# Mutating an antibody Fv against the sulfur carrier protein ThiS

The target was ThiS from Pseudomonadota: MNISINGEAREFDAPLTLLDLINLLELKGKRIAIEQNGEIVPKSQHGTTFLNEGDVLEMVVAVGGG

The starting Fv was: VH: QVQLVQSGAEVKKPGSSVKVSCKASGYTSSGPGIHWVRQAPGQGLEWMGIIILISGATYYNQRFKGRVTITADESTSTAYMELSSLRSEDTAVYYCARKPYEGRGLAYWGQGTLVTVSS VL: DIVMTQTPLSLSVTPGQPASISCRSSQSLVGINGKSSLHWYLQKPGQSPQLLIYKVSNRASGVPDRFSGSGSGTDFTLKISRVEAEDVGVYYCMQTLQNPLTFGQGTKLEIK

Predicted structure:
Amino acid sequence: MNISINGEAREFDAPLTLLDLINLLELKGKRIAIEQNGEIVPKSQHGTTFLNEGDVLEMVVAVGGG
Amino acid sequence: QVQLVQSGAEVKKPGSSVKVSCKASGYTSSGPGIHWVRQAPGQGLEWMGIIILISGATYYNQRFKGRVTITADESTSTAYMELSSLRSEDTAVYYCARKPYEGRGLAYWGQGTLVTVSS
Amino acid sequence: DIVMTQTPLSLSVTPGQPASISCRSSQSLVGINGKSSLHWYLQKPGQSPQLLIYKVSNRASGVPDRFSGSGSGTDFTLKISRVEAEDVGVYYCMQTLQNPLTFGQGTKLEIK
Repeated sequence: MNISINGEAREFDAPLTLLDLINLLELKGKRIAIEQNGEIVPKSQHGTTFLNEGDVLEMVVAVGGG
Repeated sequence: QVQLVQSGAEVKKPGSSVKVSCKASGYTSSGPGIHWVRQAPGQGLEWMGIIILISGATYYNQRFKGRVTITADESTSTAYMELSSLRSEDTAVYYCARKPYEGRGLAYWGQGTLVTVSS
Repeated sequence: DIVMTQTPLSLSVTPGQPASISCRSSQSLVGINGKSSLHWYLQKPGQSPQLLIYKVSNRASGVPDRFSGSGSGTDFTLKISRVEAEDVGVYYCMQTLQNPLTFGQGTKLEIK
């Protein structure tokens, strides 16, 4: 399964949720904003939102931003 | 080194079930899924499905229509494939396999488990 | 489902001669990065499949350079420049673009 993350193509097994992706990228516990195909996905939905072939993700890790 | 070690050969009667295990040992530089592939004698490779170890999420090849159940024990890095309502045409070698993390196809294969279904 | 079709299904080759195997997919295997998710395997007699070529043209570790792959989109080729006795077995193409993962029917390579 091929997706884009912040403009970079990445390949993963499927099925994966956004939470699975966060864990695979070693971002667990960080404040992360995710847009999937132009739609913001709230943190409460990361564990139930699946990735699909060709998805375009924008992932932003909050650093020091109060 | 990644190793996939499967349970031993089994002889089963029609109508029964079989459960094959696959233990991933050593390193986890591979992707999060354990895939299952079977091969009937003299036939090609047939992908059966996948389980994602950390979530338990599965995807099954529709050709098996609910006869296949794939489960996992994340604490032991072991996946299990159960095939129910066995028929003689289910006689095959069953493989588990994994992709590298960067998705270079199924690079890591178990040794295979022969399941013979005969009356 | 993406159907993978190999030709020929059987191939008999004199040692030292080249061999070529074709694989076609029922739809494009090109991902969003412009690369095709097509891989080649060899299954030697009595063994598990082994990865030969990943992503069309990349040799897996330990695979001799007499093996090469080419193609794009829906049309792919595996070539062996000089067949050796150890190359005997069944060759499979496989796609990883989408579930279910699917294999070609296999091409049996024999020595003449």

Residues are numbered sequentially along each chain, not by an antibody scheme. Every structure and outcome described here was computed rather than measured.

The site centred on the target's D13, an acidic loop residue held by hydrogen bonds from heavy-chain G33 and H35 and a salt bridge from heavy-chain K99. On one side, CDR-H2 covered the target's A14, P15 and L16 and reached its helical N23. On the other, CDR-L1 lay against the target strand from N2 to S4. Each candidate was built from, and compared with, the best design so far, called the baseline.

## Heavy-chain S55->V / light-chain I32->S

With heavy-chain S55->V / light-chain I32->S, predicted binding dropped, and the baseline stood. S55 had grazed the target's D20, while I32 had rested on its N2, I3 and S4. The candidate could not be placed reliably. Losing isoleucine's bulk was a plausible cause, although neither mutation was tested alone.

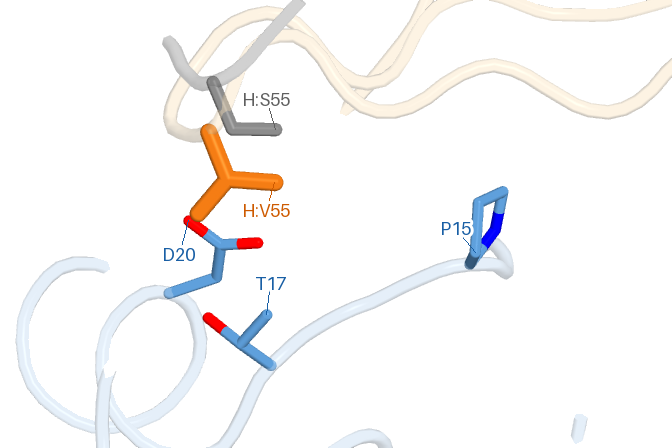
Heavy-chain S55->V, overlaid on the baseline pose near target P15, T17 and D20, with the old side chain gray, the new one orange and target residues blue. Only one of the repeated predictions is pictured each time, with dashes for its possible hydrogen bonds; the description keeps to bonds found in a majority of the models.

## Heavy-chain K99->R / R104->I

With heavy-chain K99->R / R104->I present, the modelled hold on ThiS stayed about the same, and neither was kept. Arginine retained the salt bridge to target D13 and added one to E11, while light-chain I32 gained target G54. Heavy-chain position 104 made no lasting contact in either form. Position 99 apparently accepted either positive side chain.

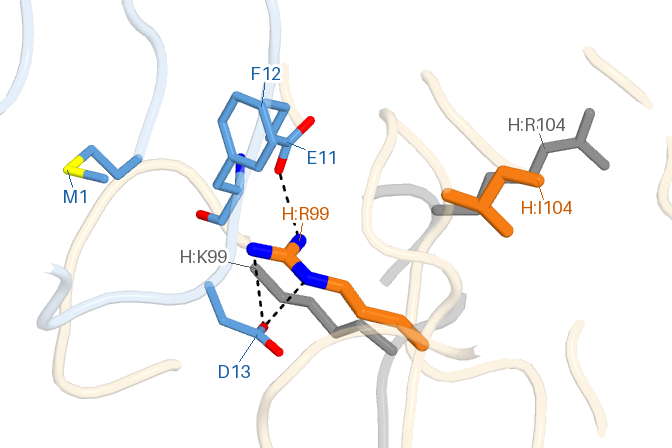
Heavy-chain K99->R / R104->I, with target M1, E11, F12 and D13.

## Light-chain G31->S

Introduced into the baseline, light-chain G31->S produced essentially no change in predicted binding and was set aside. Glycine had brushed target E53, whereas serine lay against target N2, and heavy-chain I54 picked up target L24. These additions brought no evident benefit in this background.

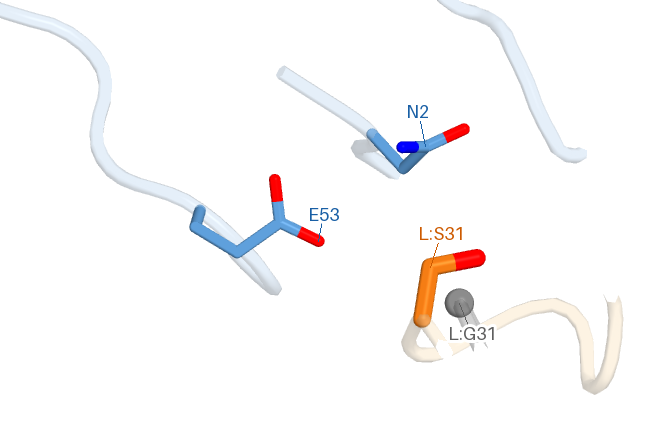
Light-chain G31->S, with target N2 and E53.

## Heavy-chain K99->V

When the binder took on heavy-chain K99->V, the result was a large predicted loss of binding, so lysine stayed. No dependable complex emerged. Valine is short and uncharged, and the loss probably reflected its inability to replace the salt bridge to target D13.

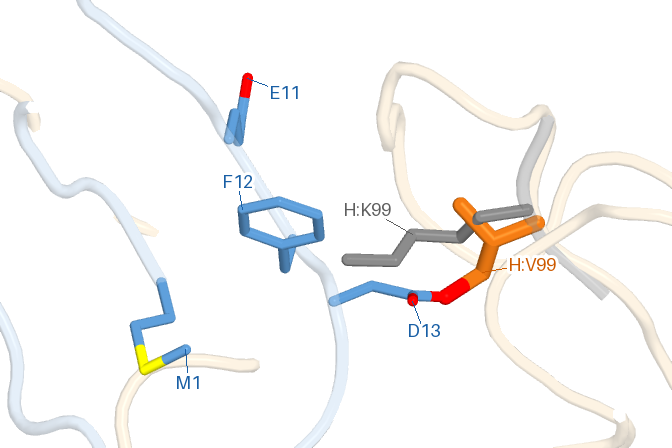
Heavy-chain K99->V, with target M1, E11, F12 and D13.

## Heavy-chain I52->F / A57->V / light-chain I32->L

Heavy-chain I52->F / A57->V / light-chain I32->L made the Fv bind far worse in the model and were discarded. I52 had covered target P15 and L16, A57 had skimmed P15, and I32 had fitted against the target's first strand. The altered shapes may have suited these surfaces poorly, but the pose was uncertain and no single mutation could be blamed.

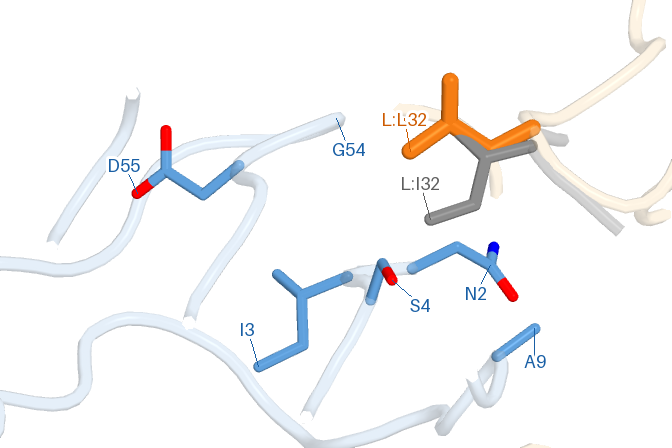
Light-chain I32->L, overlaid on the baseline pose near target N2, I3, S4 and G54.

## Heavy-chain L53->P / light-chain N33->D / S37->N

For heavy-chain L53->P / light-chain N33->D / S37->N, predicted binding improved, and all three entered the baseline. S37 had only approached target N2 and E11, whereas the longer asparagine hydrogen-bonded to N2. Light-chain position 33 remained peripheral, and heavy-chain position 53 had no stable contact before or after.

Nearby, heavy-chain I52 exchanged target L16 for D13 and A14, heavy-chain I54 gained target L24, and heavy-chain P32 left target D13 and L24. Either the new hydrogen bond or reshaping of CDR-H2 by proline could have contributed.

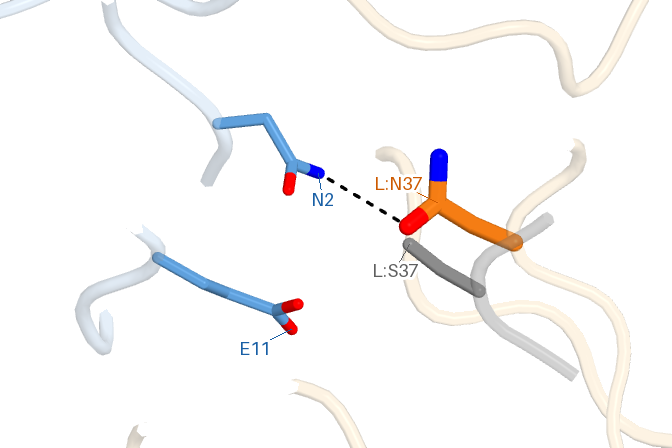
Light-chain S37->N, with target N2 and E11.

## Heavy-chain K99->L / light-chain N99->Q

When heavy-chain K99->L / light-chain N99->Q were tried, modelled binding fell steeply, and the baseline was retained. The lysine had by now bridged target E11 and D13, and the asparagine had bonded to the backbone of target A14. No reliable pose remained. Leucine removed the charge, and glutamine's extra length may also have misplaced the amide.

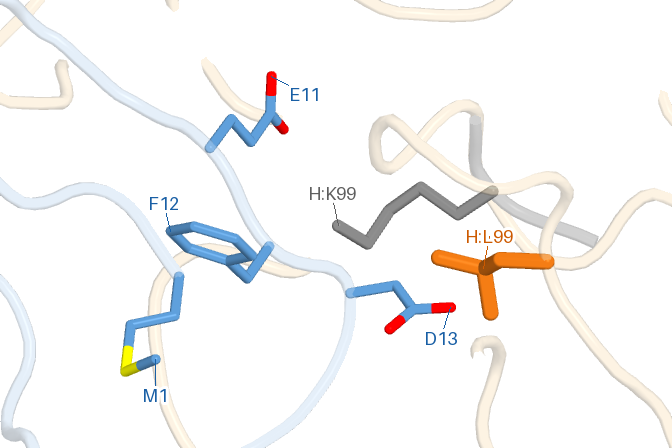
Heavy-chain K99->L, with target M1, E11, F12 and D13.

## Heavy-chain T58->W / light-chain L97->R

With heavy-chain T58->W / light-chain L97->R in place, the predicted hold loosened, and both were dropped. Arginine kept leucine's contact with target E53 and added a salt bridge, while tryptophan, like threonine, scarcely reached target P15. Heavy-chain I52 shifted from target D13, A14 and P15 to L16 and D20, and heavy-chain S55 gained a backbone hydrogen bond to that D20. The shift may have cost more than the new bonds returned.

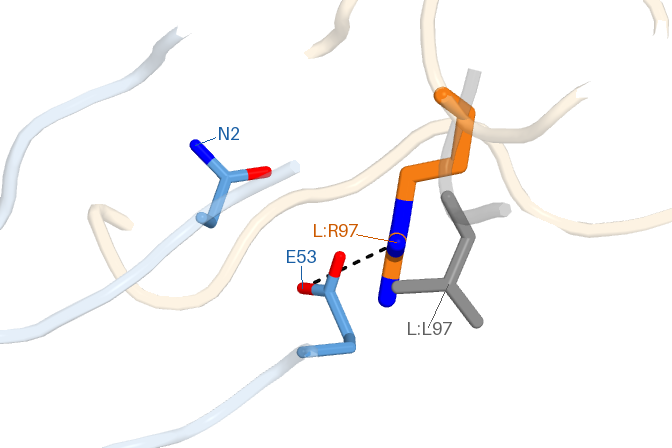
Light-chain L97->R, with target N2 and E53.

## Heavy-chain I50->R / light-chain N99->E

Added to the baseline, heavy-chain I50->R / light-chain N99->E produced a large loss in computed binding and were rejected. I50 had sat against target D13, and N99 had bonded to the backbone of target A14. The candidate's placement was unresolved, but either a long arginine in close quarters or a negative charge near the target's D13 could have been unfavorable.

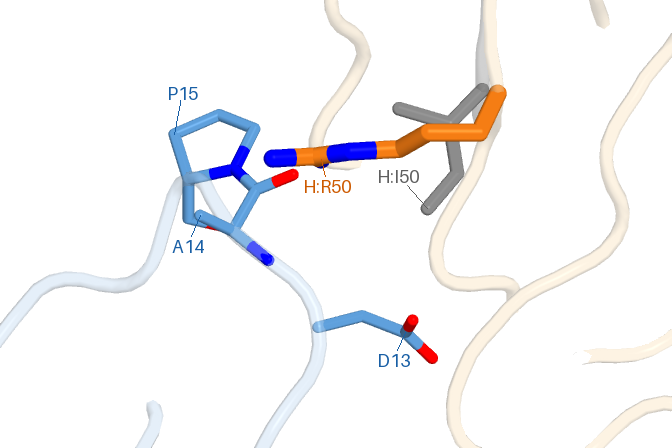
Heavy-chain I50->R, overlaid on the baseline pose near target D13, A14 and P15.

## Light-chain G31->S

When the current baseline took on light-chain G31->S, predicted binding improved, and serine was carried forward. As before, a glancing contact with target E53 gave way to packing against target N2. The background now differed by three mutations, and one possibility is that light-chain N37, bonded to the same N2, made the serine contact more useful.

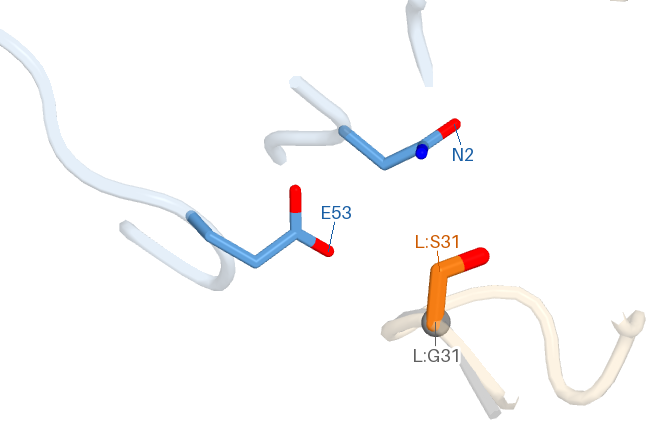
Light-chain G31->S, beside target N2 and E53.

## Light-chain S31->Y

Light-chain S31->Y made the Fv bind far worse in the prediction, so serine remained. Serine had nestled against target N2, whereas the tyrosine candidate had no trustworthy pose. The ring was probably too large for this position.

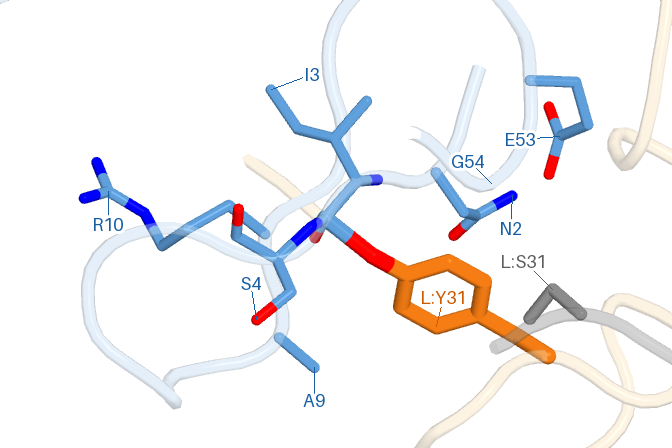
Light-chain S31->Y, with target residues including N2, S4, A9 and E53.

## Heavy-chain A57->Y

For heavy-chain A57->Y, modelled binding deteriorated sharply, and the baseline was unchanged. Alanine had only just reached target P15, and the candidate could not be positioned with confidence. Among these neighbouring residues, there may have been too little room for tyrosine.

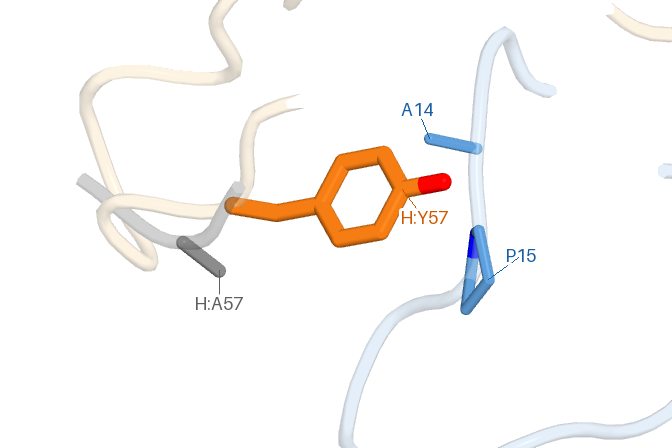
Heavy-chain A57->Y, with target A14 and P15.

## Heavy-chain I52->T / A57->Y

With heavy-chain I52->T / A57->Y, predicted binding rose, and the pair joined the baseline. Threonine kept isoleucine's contacts with target D13 and A14, added P15, and hydrogen-bonded to the P15 backbone. Tyrosine spread over target P15, T17 and F50, well beyond alanine's reach. Heavy-chain P53 also settled on target L16 and L24, and heavy-chain S55 made a backbone hydrogen bond to target D20.

Only I52->T separated this candidate from the preceding one, suggesting that the smaller, polar residue let the loop accommodate the ring. Threonine was not tested without tyrosine.

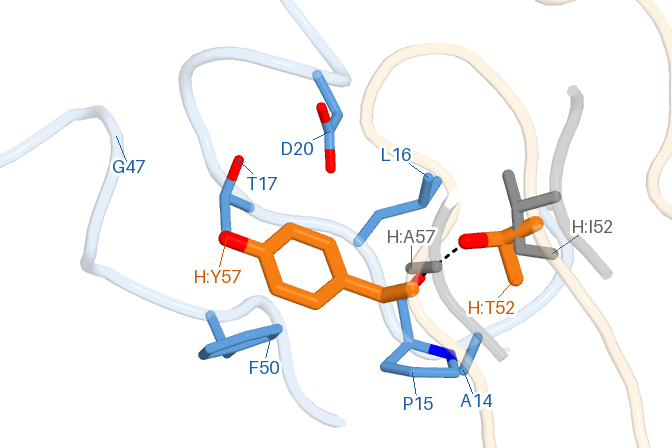
Heavy-chain I52->T / A57->Y, with target residues including P15, T17, D20 and F50.

## Light-chain N99->F

Once light-chain N99->F was present, the computed hold loosened greatly, and asparagine was retained. No convincing complex was obtained. A phenylalanine side chain cannot reproduce the hydrogen bond to the backbone of target A14, and its bulk may have compounded that loss.

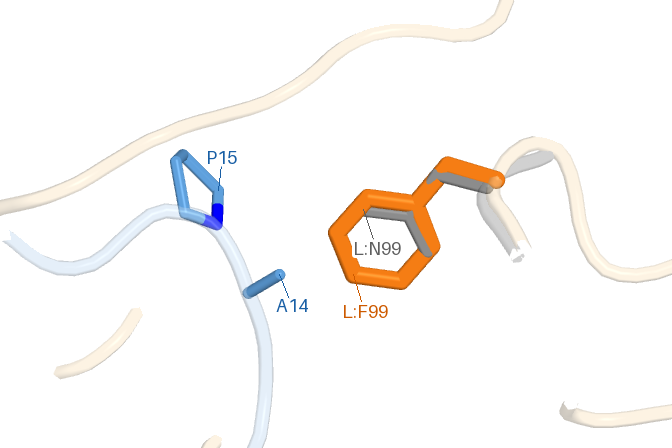
Light-chain N99->F, overlaid on the baseline pose near target A14 and P15.

## Heavy-chain I50->Y / K99->N / light-chain I32->L

Introduced together, heavy-chain I50->Y / K99->N / light-chain I32->L produced a severe predicted loss and were not adopted. I50 had contacted target D13, K99 had bridged target E11 and D13, and I32 had covered target N2, I3, S4 and G54. The new pose was uncertain. Given heavy-chain K99->V, the missing charge might have sufficed, although the other mutations could have contributed.

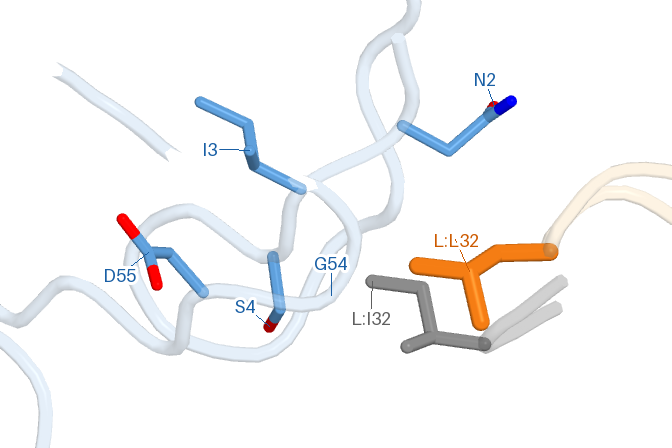
Light-chain I32->L, with target N2, I3, S4, G54 and D55.

## Heavy-chain I50->L / I54->F / T58->S

When the binder acquired heavy-chain I50->L / I54->F / T58->S, the result was much weaker modelled binding, and the baseline stood. I50 had met target D13, I54 had rested on the target helix at D20, N23 and L24, and T58 had grazed target P15. Without a reliable pose the cause was unclear, though either isoleucine site may have needed a particular shape.

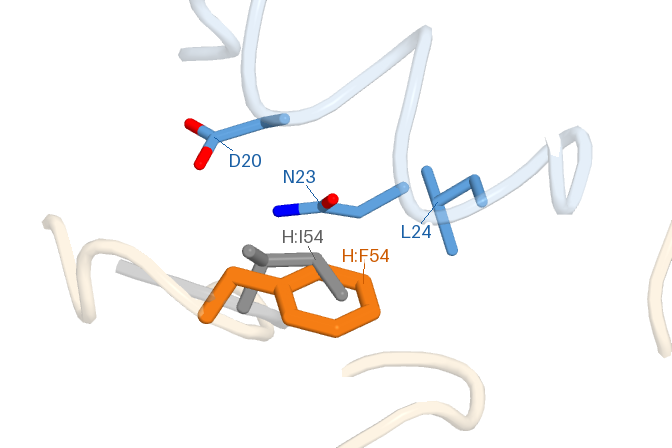
Heavy-chain I54->F, with target D20, N23 and L24.

## Light-chain L97->H

Light-chain L97->H made predicted binding far worse and was not kept. Histidine lay against target E53 just as leucine had, so the local contact did not explain the result. Elsewhere, heavy-chain E102 lost its packing against target R10 and its hydrogen bond to the backbone of target E11, suggesting an indirect effect on CDR-H3.

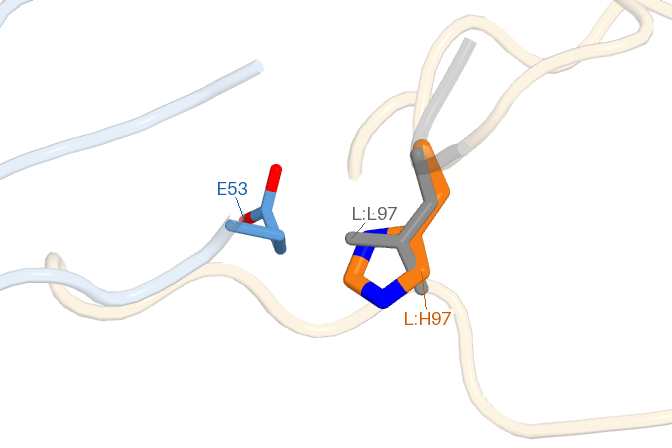
Light-chain L97->H, with target E53.

## The resulting Fv

The best design overall was: VH: QVQLVQSGAEVKKPGSSVKVSCKASGYTSSGPGIHWVRQAPGQGLEWMGIITPISGYTYYNQRFKGRVTITADESTSTAYMELSSLRSEDTAVYYCARKPYEGRGLAYWGQGTLVTVSS VL: DIVMTQTPLSLSVTPGQPASISCRSSQSLVSIDGKSNLHWYLQKPGQSPQLLIYKVSNRASGVPDRFSGSGSGTDFTLKISRVEAEDVGVYYCMQTLQNPLTFGQGTKLEIK

It carried heavy-chain I52->T / L53->P / A57->Y and light-chain G31->S / N33->D / S37->N. It was predicted to bind far better than the starting Fv, with moderate confidence in the modelled interface.

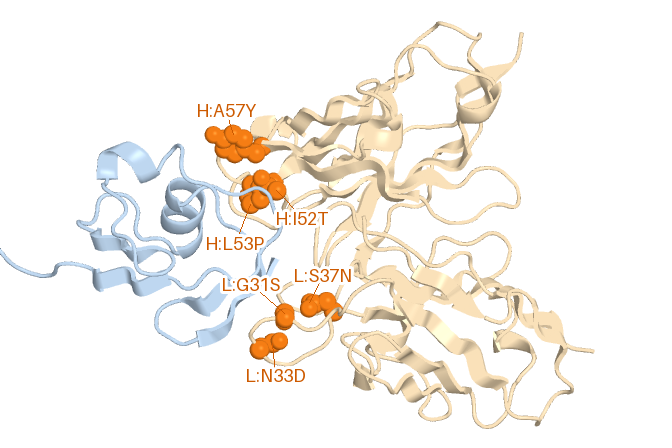
The whole final complex, with ThiS pale blue, the Fv pale orange and side chains that differ from the start as orange spheres.

## What ThiS wants from a binder

At the acidic centre, the predictions favored lysine or arginine at heavy-chain position 99, facing target E11 and D13. Heavy-chain G33, H35 and I50 surrounded target D13, heavy-chain E102 paired with target R10, and light-chain N99 offered a short amide to the backbone of target A14.

In the heavy chain's CDR-H2, they favored a small hydrogen-bonding T52 together with an aromatic Y57 over target P15, while nonpolar P53 and I54 and polar S55 met the target helix. In the light chain, they favored a small S31 and a hydrogen-bonding N37 at target N2, a branched I32 on the target strand, and L97 beside target E53.

The predictions argued against an uncharged heavy-chain position 99, heavy-chain Y57 alongside I52, and rings at light-chain positions 31, 97 and 99. Replacing heavy-chain I50 or I54, or light-chain I32, also accompanied losses, although those mutations were only tested in combination with others.